Client: The target is a bacterial 2Fe-2S ferredoxin-type domain-containing protein: MVLEEKEDIFRIVVQPYTASFDCGPNETLLQGSRRCGLTLFNNCQQGECGKCKVRIREGRVRLGSFMPSALSFEDLQADHTLACRSFPLSNLEIVAELTGWPEERHYSRPEENSSSNS

The starting design is an 87-residue minibinder: GPSPEAAAYEMSPENMSPEERRMLADAARDAIANGEPKQPVPPEFSPLIAVAREVMREQGVDVDSVSDGQAMIAIANVVDFRRAKRQ

Predicted starting complex, target first:
């Protein structure tokens, strides 16, 4: 029996939660988050809906297939990627939503103060 | 953010560094090797894909083996590289 599966493991820090999870280079960010019990917000998981869009603050990813409607050139230029289609190439710091947060209301950054309260 | 047409101009061989050209080809090879699916690509991206194929051919990629979807993956990874260098 041969122990040949030695994978780099990267640490993915999720802002604004001061939370982190481990993610290997051969699994998507979504897969790593789910495995570690810290599930990133998602829906289709196929790069089609854009629900898993995150912003990379630090580090690099390899992006797999995606629909341009789910991740535009403007998104890419603003350092966005799709967590369901991206594989880490380094430790990352991302800005993202965790499961259980409605996309329009329950983003719980302490200092996020929007003028829209209705 | 630039339109697909503006992005195609920036991807032309004259506007890509040697490093970026290598990265485009490597990303295309990776997309093929990983079996990335043939995603349909809106026709507005055709000029960008055509330019990317020219660069890939220069870098020794068999462009007939690269689907439009795989080319878009490669392009997106180069765009991300440029953004990261500017940060």
């Amino acid at each position: 029996m041969v122990l040949e599966e030695k994978e780099d493991i990267f640490r993915i820090v999720v802002q604004p939660y001061t939370a982190s999870f481990d993610c290997g280079p051969n699994e998507t960010l979504l897969q790593g988050s789910r495995r570690c019990g810290l599930t990133l917000f998602n829906n289709c998981q196929q790069g089609e809906c854009g629900k898993c869009k995150v912003r990379i603050r630090e580090g690099r990813v390899r992006l797999g297939s995606f629909m341009p409607s789910a991740l535009s050139f403007e998104d890419l230029q603003a350092d966005h990627t799709l967590a369901c289609r991206s594989f880490p190439l380094s430790n990352l710091e991302i800005v993202a939503e965790l499961t259980g947060w409605p996309e329009e209301r329950h983003y719980s950054r302490p200092e996020e103060n929007s003028s829209s309260n209705s | 953010g630039p339109s697909p047409e503006a992005a195609a101009y920036e991807m032309s061989p004259e506007n890509m560094s040697p490093e970026e050209r290598r990265m485009l080809a490597d990303a295309a090879r990776d997309a093929i090797a990983n079996g990335e699916p043939k995603q349909p690509v809106p026709p507005e991206f055709s000029p960008l894909i055509a330019v990317a194929r020219e660069v890939m051919r220069e870098q020794g990629v068999d462009v007939d083996s690269v689907s439009d979807g795989q080319a878009m993956i490669a392009i997106a990874n180069v765009v991300d590289f440029r953004r990261a260098k500017r940060q």

Where do they meet?

Consultant: All structures and outcomes here come from computation, not from experiment. The site includes a target strand around Arg62 and Leu63, the loop from Gly64 to Pro68, and a helix bearing Phe73 and Leu76. The binder's fourth helix lies across all three. Its loop from Glu36 to Pro42 follows the target loop, while its first and third helices meet target Phe73.

Client: What does p.Phe45Trp do in the third helix?

Consultant: It is predicted to bind far more tightly and becomes the baseline, the design to beat. Binder Phe45 touches target Pro68 and Phe73. Tryptophan keeps Phe73, while binder Met72 picks up Pro68. The larger ring probably fills this hydrophobic patch better.

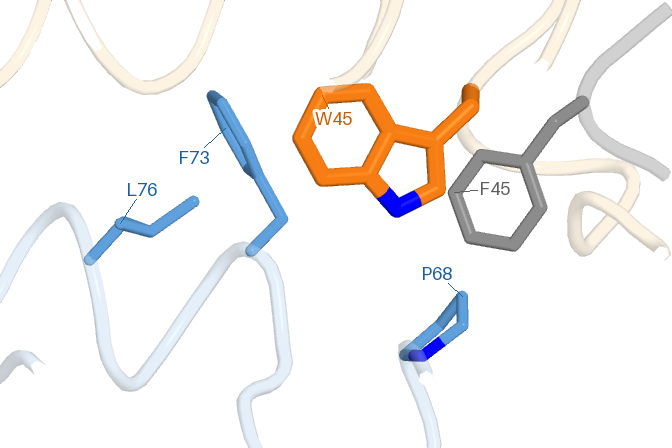
Binder p.Phe45Trp, with the old side chain gray, the new one orange, and target Pro68, Phe73 and Leu76 blue. The close-ups each come from a single predicted structure, whose polar contacts are dashed; some don't hold up in repeat predictions, and the text doesn't count them.

Client: And p.Pro2Lys + p.Asn77Tyr, near the N-terminus and in the fourth helix?

Consultant: The calculation strongly disfavors this variant. Binder Pro2 rests on target Gln77, which lysine only grazes. Binder Asn77 hydrogen-bonds to the backbone of target Leu63, whereas tyrosine lies against target Arg62 and Leu89. Losing that bond may be costly, though the edits are not separated.

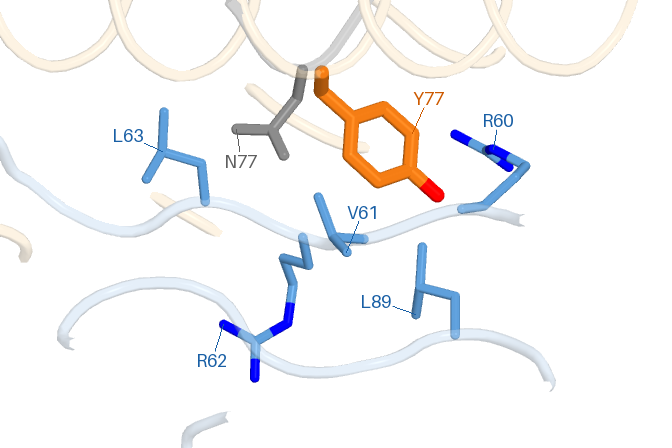
Binder p.Asn77Tyr with target Arg62, Leu63 and Leu89.

Client: What about p.Phe81Leu, a turn along that helix?

Consultant: It is predicted to be neutral, so the baseline keeps phenylalanine. Either side chain leans on target Arg60, suggesting that this contact needs no aromatic ring.

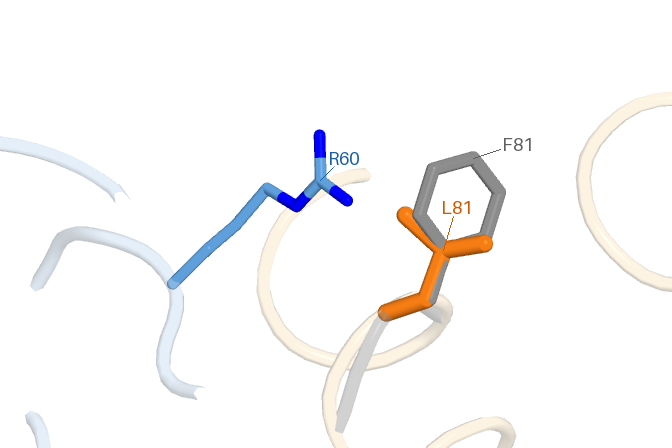
Binder p.Phe81Leu beside target Arg60.

Client: How does p.Asn77Tyr + p.Asp80Gln fare, both in the fourth helix?

Consultant: It is a much poorer predicted binder. Asn77 and Asp80 lose their hydrogen bonds to the target backbone at Leu63 and Val61. Tyrosine meets target Arg62, while glutamine touches target Leu63 and Leu76 and bonds to Thr81. Binder Arg83 also trades target Ile56 and Gly59 for a salt bridge with Asp79. The new contacts apparently cannot replace the bonds along the strand.

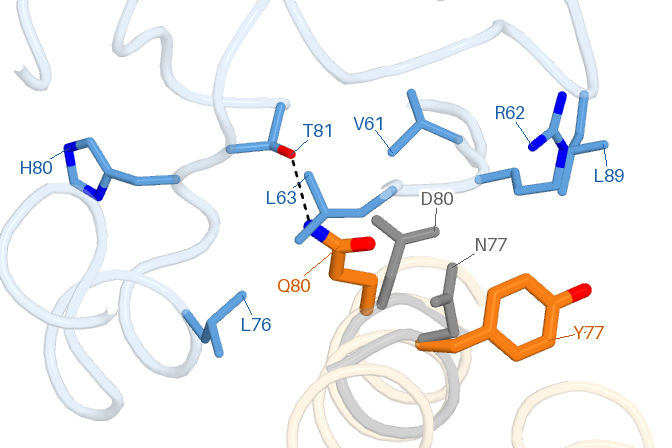
Binder p.Asn77Tyr + p.Asp80Gln with target Val61, Arg62, Leu63, Leu76 and Thr81.

Client: And p.Ile73His + p.Arg86Tyr, toward opposite ends of that helix?

Consultant: The pair is predicted to be strongly deleterious. In the baseline, Ile73 covers target Gly64 and Ser65, and Arg86 forms a salt bridge with target Asp79. Removing that charge could matter, but the variant has no reliable modelled placement to check.

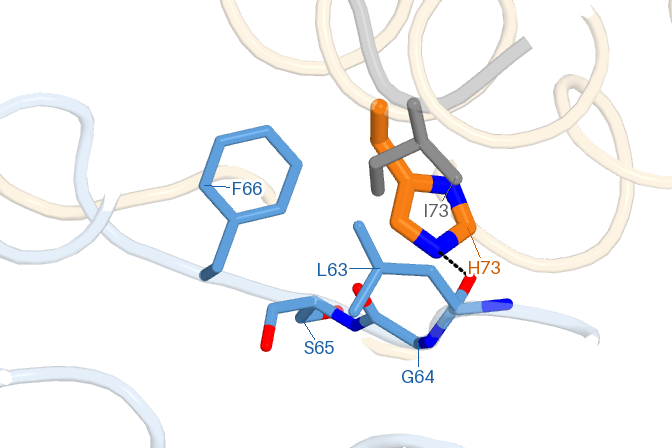
Binder p.Ile73His near target Gly64, Ser65 and Phe66.

Client: What of p.Met23Val + p.Ile73Tyr, in the second and fourth helices?

Consultant: This is a better predicted binder, and both edits enter the baseline. Binder position 73 shifts from target Gly64 and Ser65 to Ser65 and Phe66, and binder Glu36 gains packing against Ser65. Valine, like methionine, only brushes target Arg60. An aromatic ring beside Phe66 is a plausible benefit, though neither edit is assessed alone.

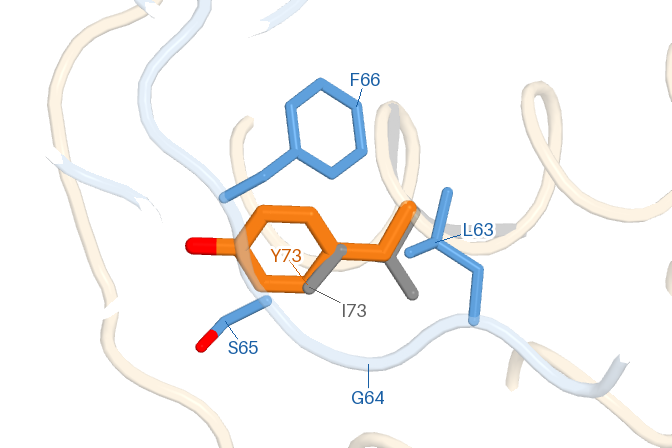
Binder p.Ile73Tyr near target Gly64, Ser65 and Phe66.

Client: What happens with p.Pro37Gly in the binder's loop?

Consultant: It is predicted to destabilize the complex greatly. Proline sits against target Ser65, and the glycine variant cannot be placed with confidence. Having no side chain, glycine may both lose contact and loosen the loop.

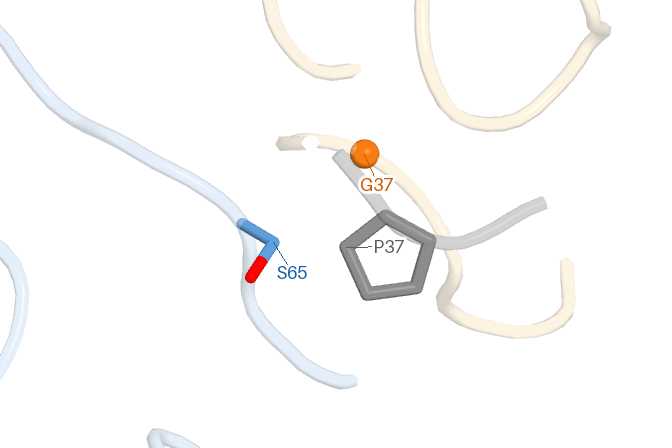
Binder p.Pro37Gly, overlaid on the baseline pose, beside target Ser65.

Client: And p.Asn77Val + p.Arg83Glu, back in the fourth helix?

Consultant: This variant is heavily disfavored by the calculation, and its position is uncertain. Valine cannot reproduce asparagine's side-chain hydrogen bond to target Leu63. Binder Arg83 lies against target Asp79, which could repel a glutamate. Either edit might be responsible.

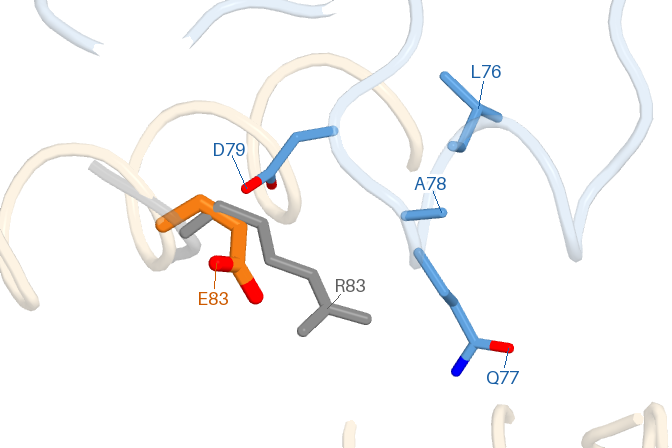
Binder p.Arg83Glu, overlaid on the baseline pose, near target Leu76 and Asp79.

Client: How about p.Pro4Leu + p.Pro37Gly, in the first helix and the loop?

Consultant: Much weaker binding is predicted, with no dependable pose. Binder Pro4 has no steady target contact to lose, while Pro37 touches target Ser65. The glycine edit is strongly disfavored alone, so it could account for the result.

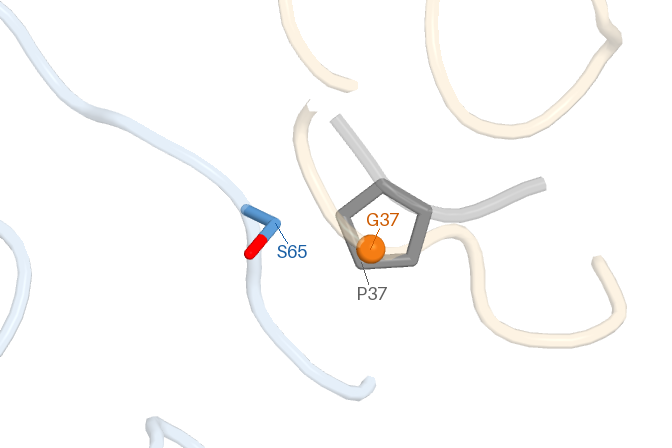
Binder p.Pro37Gly in this variant, superimposed on the baseline pose by target Ser65.

Client: What about p.Tyr73Glu + p.Phe81Trp in the fourth helix?

Consultant: The calculation disfavors it. Glutamate touches target Gly64 instead of Ser65 and Phe66, and binder Pro37 loses Ser65 too. Tryptophan retains the contact with target Arg60. Reduced coverage of the target loop seems the likelier cause, although tryptophan may contribute.

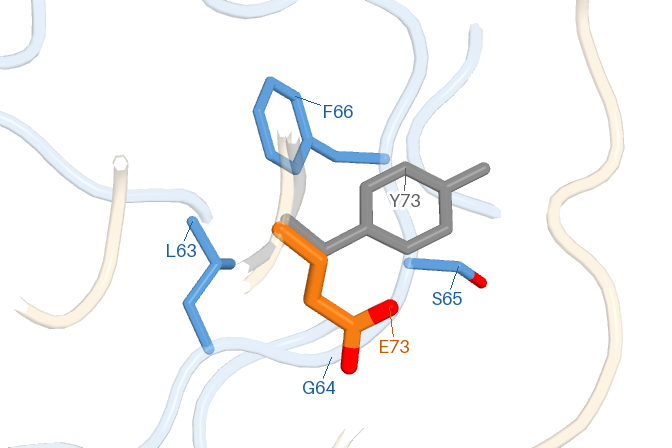
Binder p.Tyr73Glu with target Gly64, Ser65 and Phe66.

Client: And p.Asp80Phe on its own?

Consultant: It is predicted to be highly deleterious, leaving no trustworthy placement. Aspartate hydrogen-bonds to the backbone of target Val61, which phenylalanine's ring cannot do. As glutamine also loses that bond, a short polar side chain probably suits this spot.

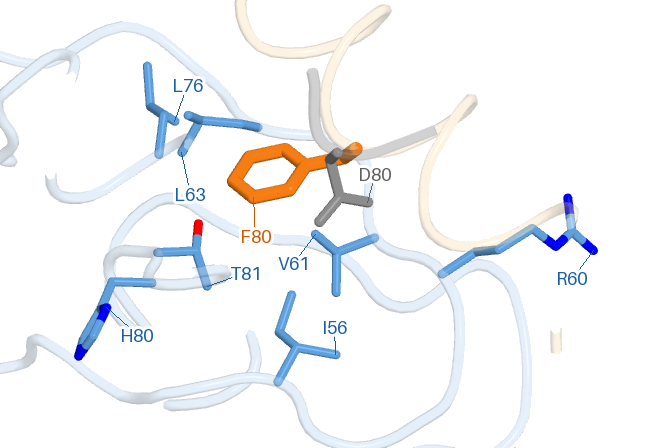
Binder p.Asp80Phe among target Val61, Leu63, Leu76 and Thr81.

Client: What does p.Val23Gly do in the second helix?

Consultant: It gives a far poorer predicted binder with an uncertain pose. Valine hardly reaches target Arg60, so the contacts do not explain this. Glycine may weaken the binder's own helix or core.

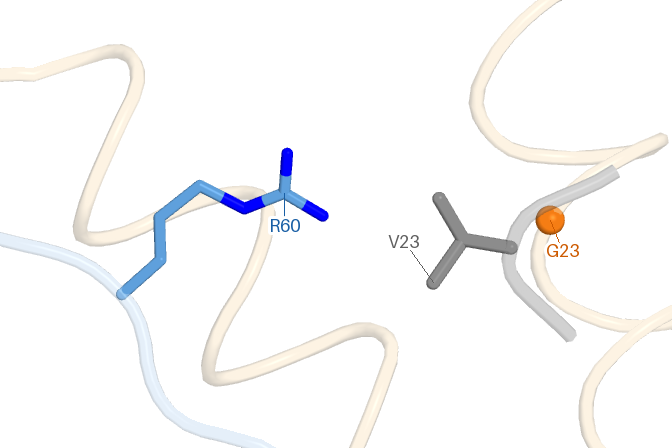
Binder p.Val23Gly near target Arg60.

Client: And p.Pro2Thr + p.Met72Gln, near the N-terminus and in the fourth helix?

Consultant: Together they are predicted to destabilize the complex severely. Binder Pro2 touches target Gln77, and Met72 nestles against target Phe66 and Pro68. Polar glutamine may suit that greasy surface poorly, but the new contacts are unresolved and threonine could share the blame.

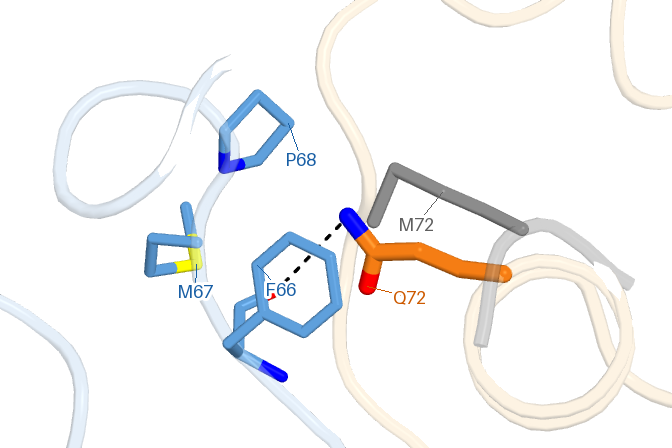
Binder p.Met72Gln with target Phe66, Met67 and Pro68.

Client: How does the loop edit p.Gln39Trp fare?

Consultant: It is predicted to bind much more weakly. Glutamine hydrogen-bonds to the backbone of target Phe66. Tryptophan loses that bond while spreading over target Glu48, Ser65, Phe66 and Met67. Broader contact seems a poor exchange for a well-placed polar group.

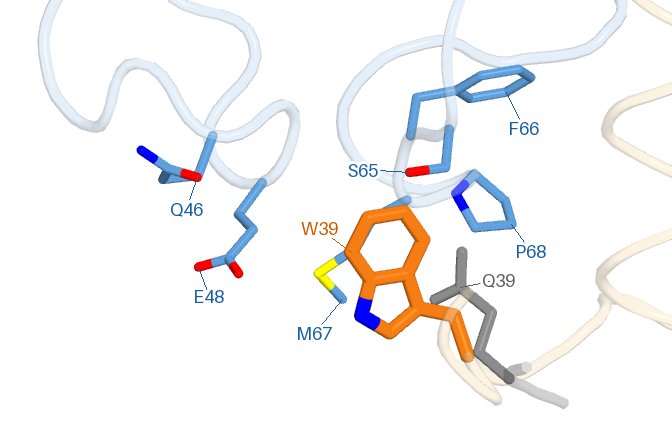
Binder p.Gln39Trp with target Glu48, Ser65, Phe66 and Met67.

Client: What about p.Pro4Leu + p.Pro37Lys?

Consultant: This pair is predicted to be beneficial and joins the baseline. Leucine reaches target Phe73, where proline has no steady contact. Lysine exchanges packing on target Ser65 for a salt bridge with Glu48, while binder Trp45 loses touch with target Leu76. Either new contact could explain the gain, and position 37 evidently need not be proline.

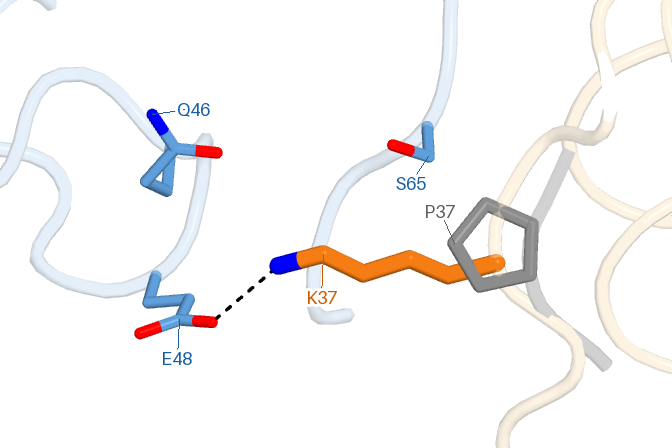
Binder p.Pro37Lys with target Gln46, Glu48 and Ser65.

Client: And p.Asn77Ile + p.Arg83Lys in the fourth helix?

Consultant: The calculation strongly disfavors them and yields no convincing pose. Isoleucine lacks the amide that bonds to target Leu63. Lysine keeps the charge but may not match arginine, which touches target Ile56 and Asp79 and bonds to the Gly59 backbone. Every variant replacing binder Asn77 fares badly, though always with a second edit.

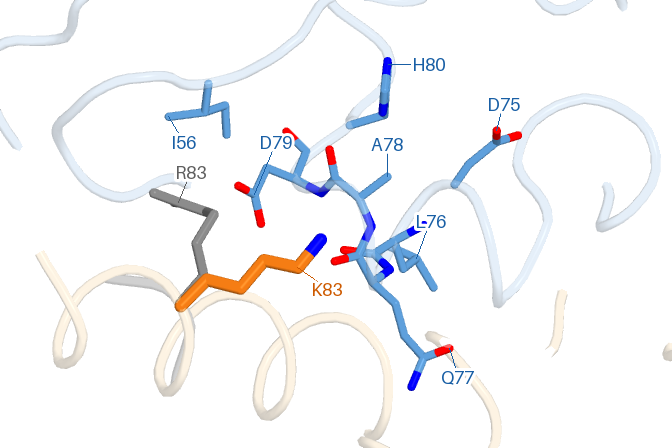
Binder p.Arg83Lys, overlaid on the baseline pose, near target Ile56 and Asp79.

Client: What of p.Trp45Glu + p.Gln87Ile, in the third helix and at the C-terminus?

Consultant: The result is a much poorer predicted binder that cannot be reliably positioned. Glutamate puts a charge where tryptophan meets target Phe73. Binder Gln87 touches target Glu58 and bonds to the backbone of Arg57 and Gly59, a polar setting for isoleucine. Both edits plausibly hurt.

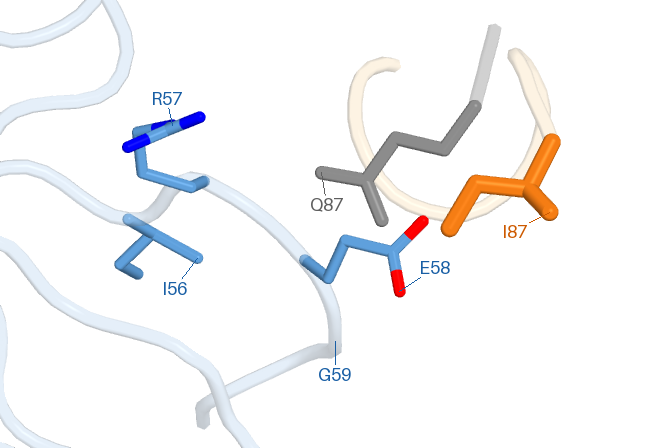
Binder p.Gln87Ile beside target Arg57, Glu58 and Gly59.

Client: And p.Asp30Pro + p.Glu36Gln, in the second helix and the loop?

Consultant: They are predicted to be strongly deleterious. Glutamine still hydrogen-bonds to target Ser65 but loses glutamate's salt bridge with target Arg85 and its contact with Gly64. Binder Asp30 only skims target Arg62, and proline makes no lasting contact. The lost charge, a helix distorted by proline, or both could be responsible.

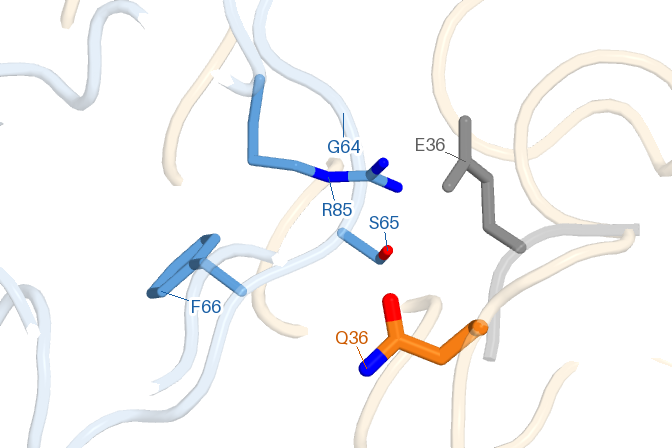
Binder p.Glu36Gln with target Gly64, Ser65 and Arg85.

Client: Which design comes out best overall?

Consultant: The baseline carrying p.Pro4Leu + p.Met23Val + p.Pro37Lys + p.Phe45Trp + p.Ile73Tyr. It is a far better predicted binder than the start, with a confidently modelled interface. Its sequence is: GPSLEAAAYEMSPENMSPEERRVLADAARDAIANGEKKQPVPPEWSPLIAVAREVMREQGVDVDSVSDGQAMYAIANVVDFRRAKRQ

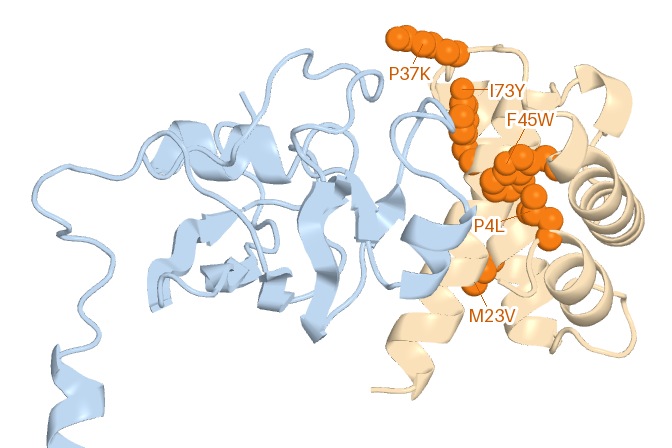
The whole final complex, with the target pale blue, the binder pale orange, and side chains differing from the start as orange spheres.

Client: So what does this target want from a binder?

Consultant: The predictions favor hydrophobic cover for target Phe73, from binder Trp45 alongside Leu4, Ala7 and Leu48. They also favor nonpolar or aromatic side chains around target Phe66, as Met72 and Tyr73 provide.

Polar groups that reach the target backbone appear similarly valuable: binder Gln39 to Phe66, Asn77 to Leu63, and Asp80 to Val61, with Arg83 and Gln87 bonding near the helix end. In the binder loop, the favored design pairs acidic Glu36 with target Arg85 and basic Lys37 with target Glu48. Binder position 81 accepts leucine or phenylalanine.

The predictions disfavor glycine at binder positions 23 and 37, and bulky rings replacing the hydrogen bonds at 39 and 80. Less certainly, because the edits come in pairs, they disfavor replacing Asn77, neutralizing Glu36, or putting glutamate at 45, 73 or 83.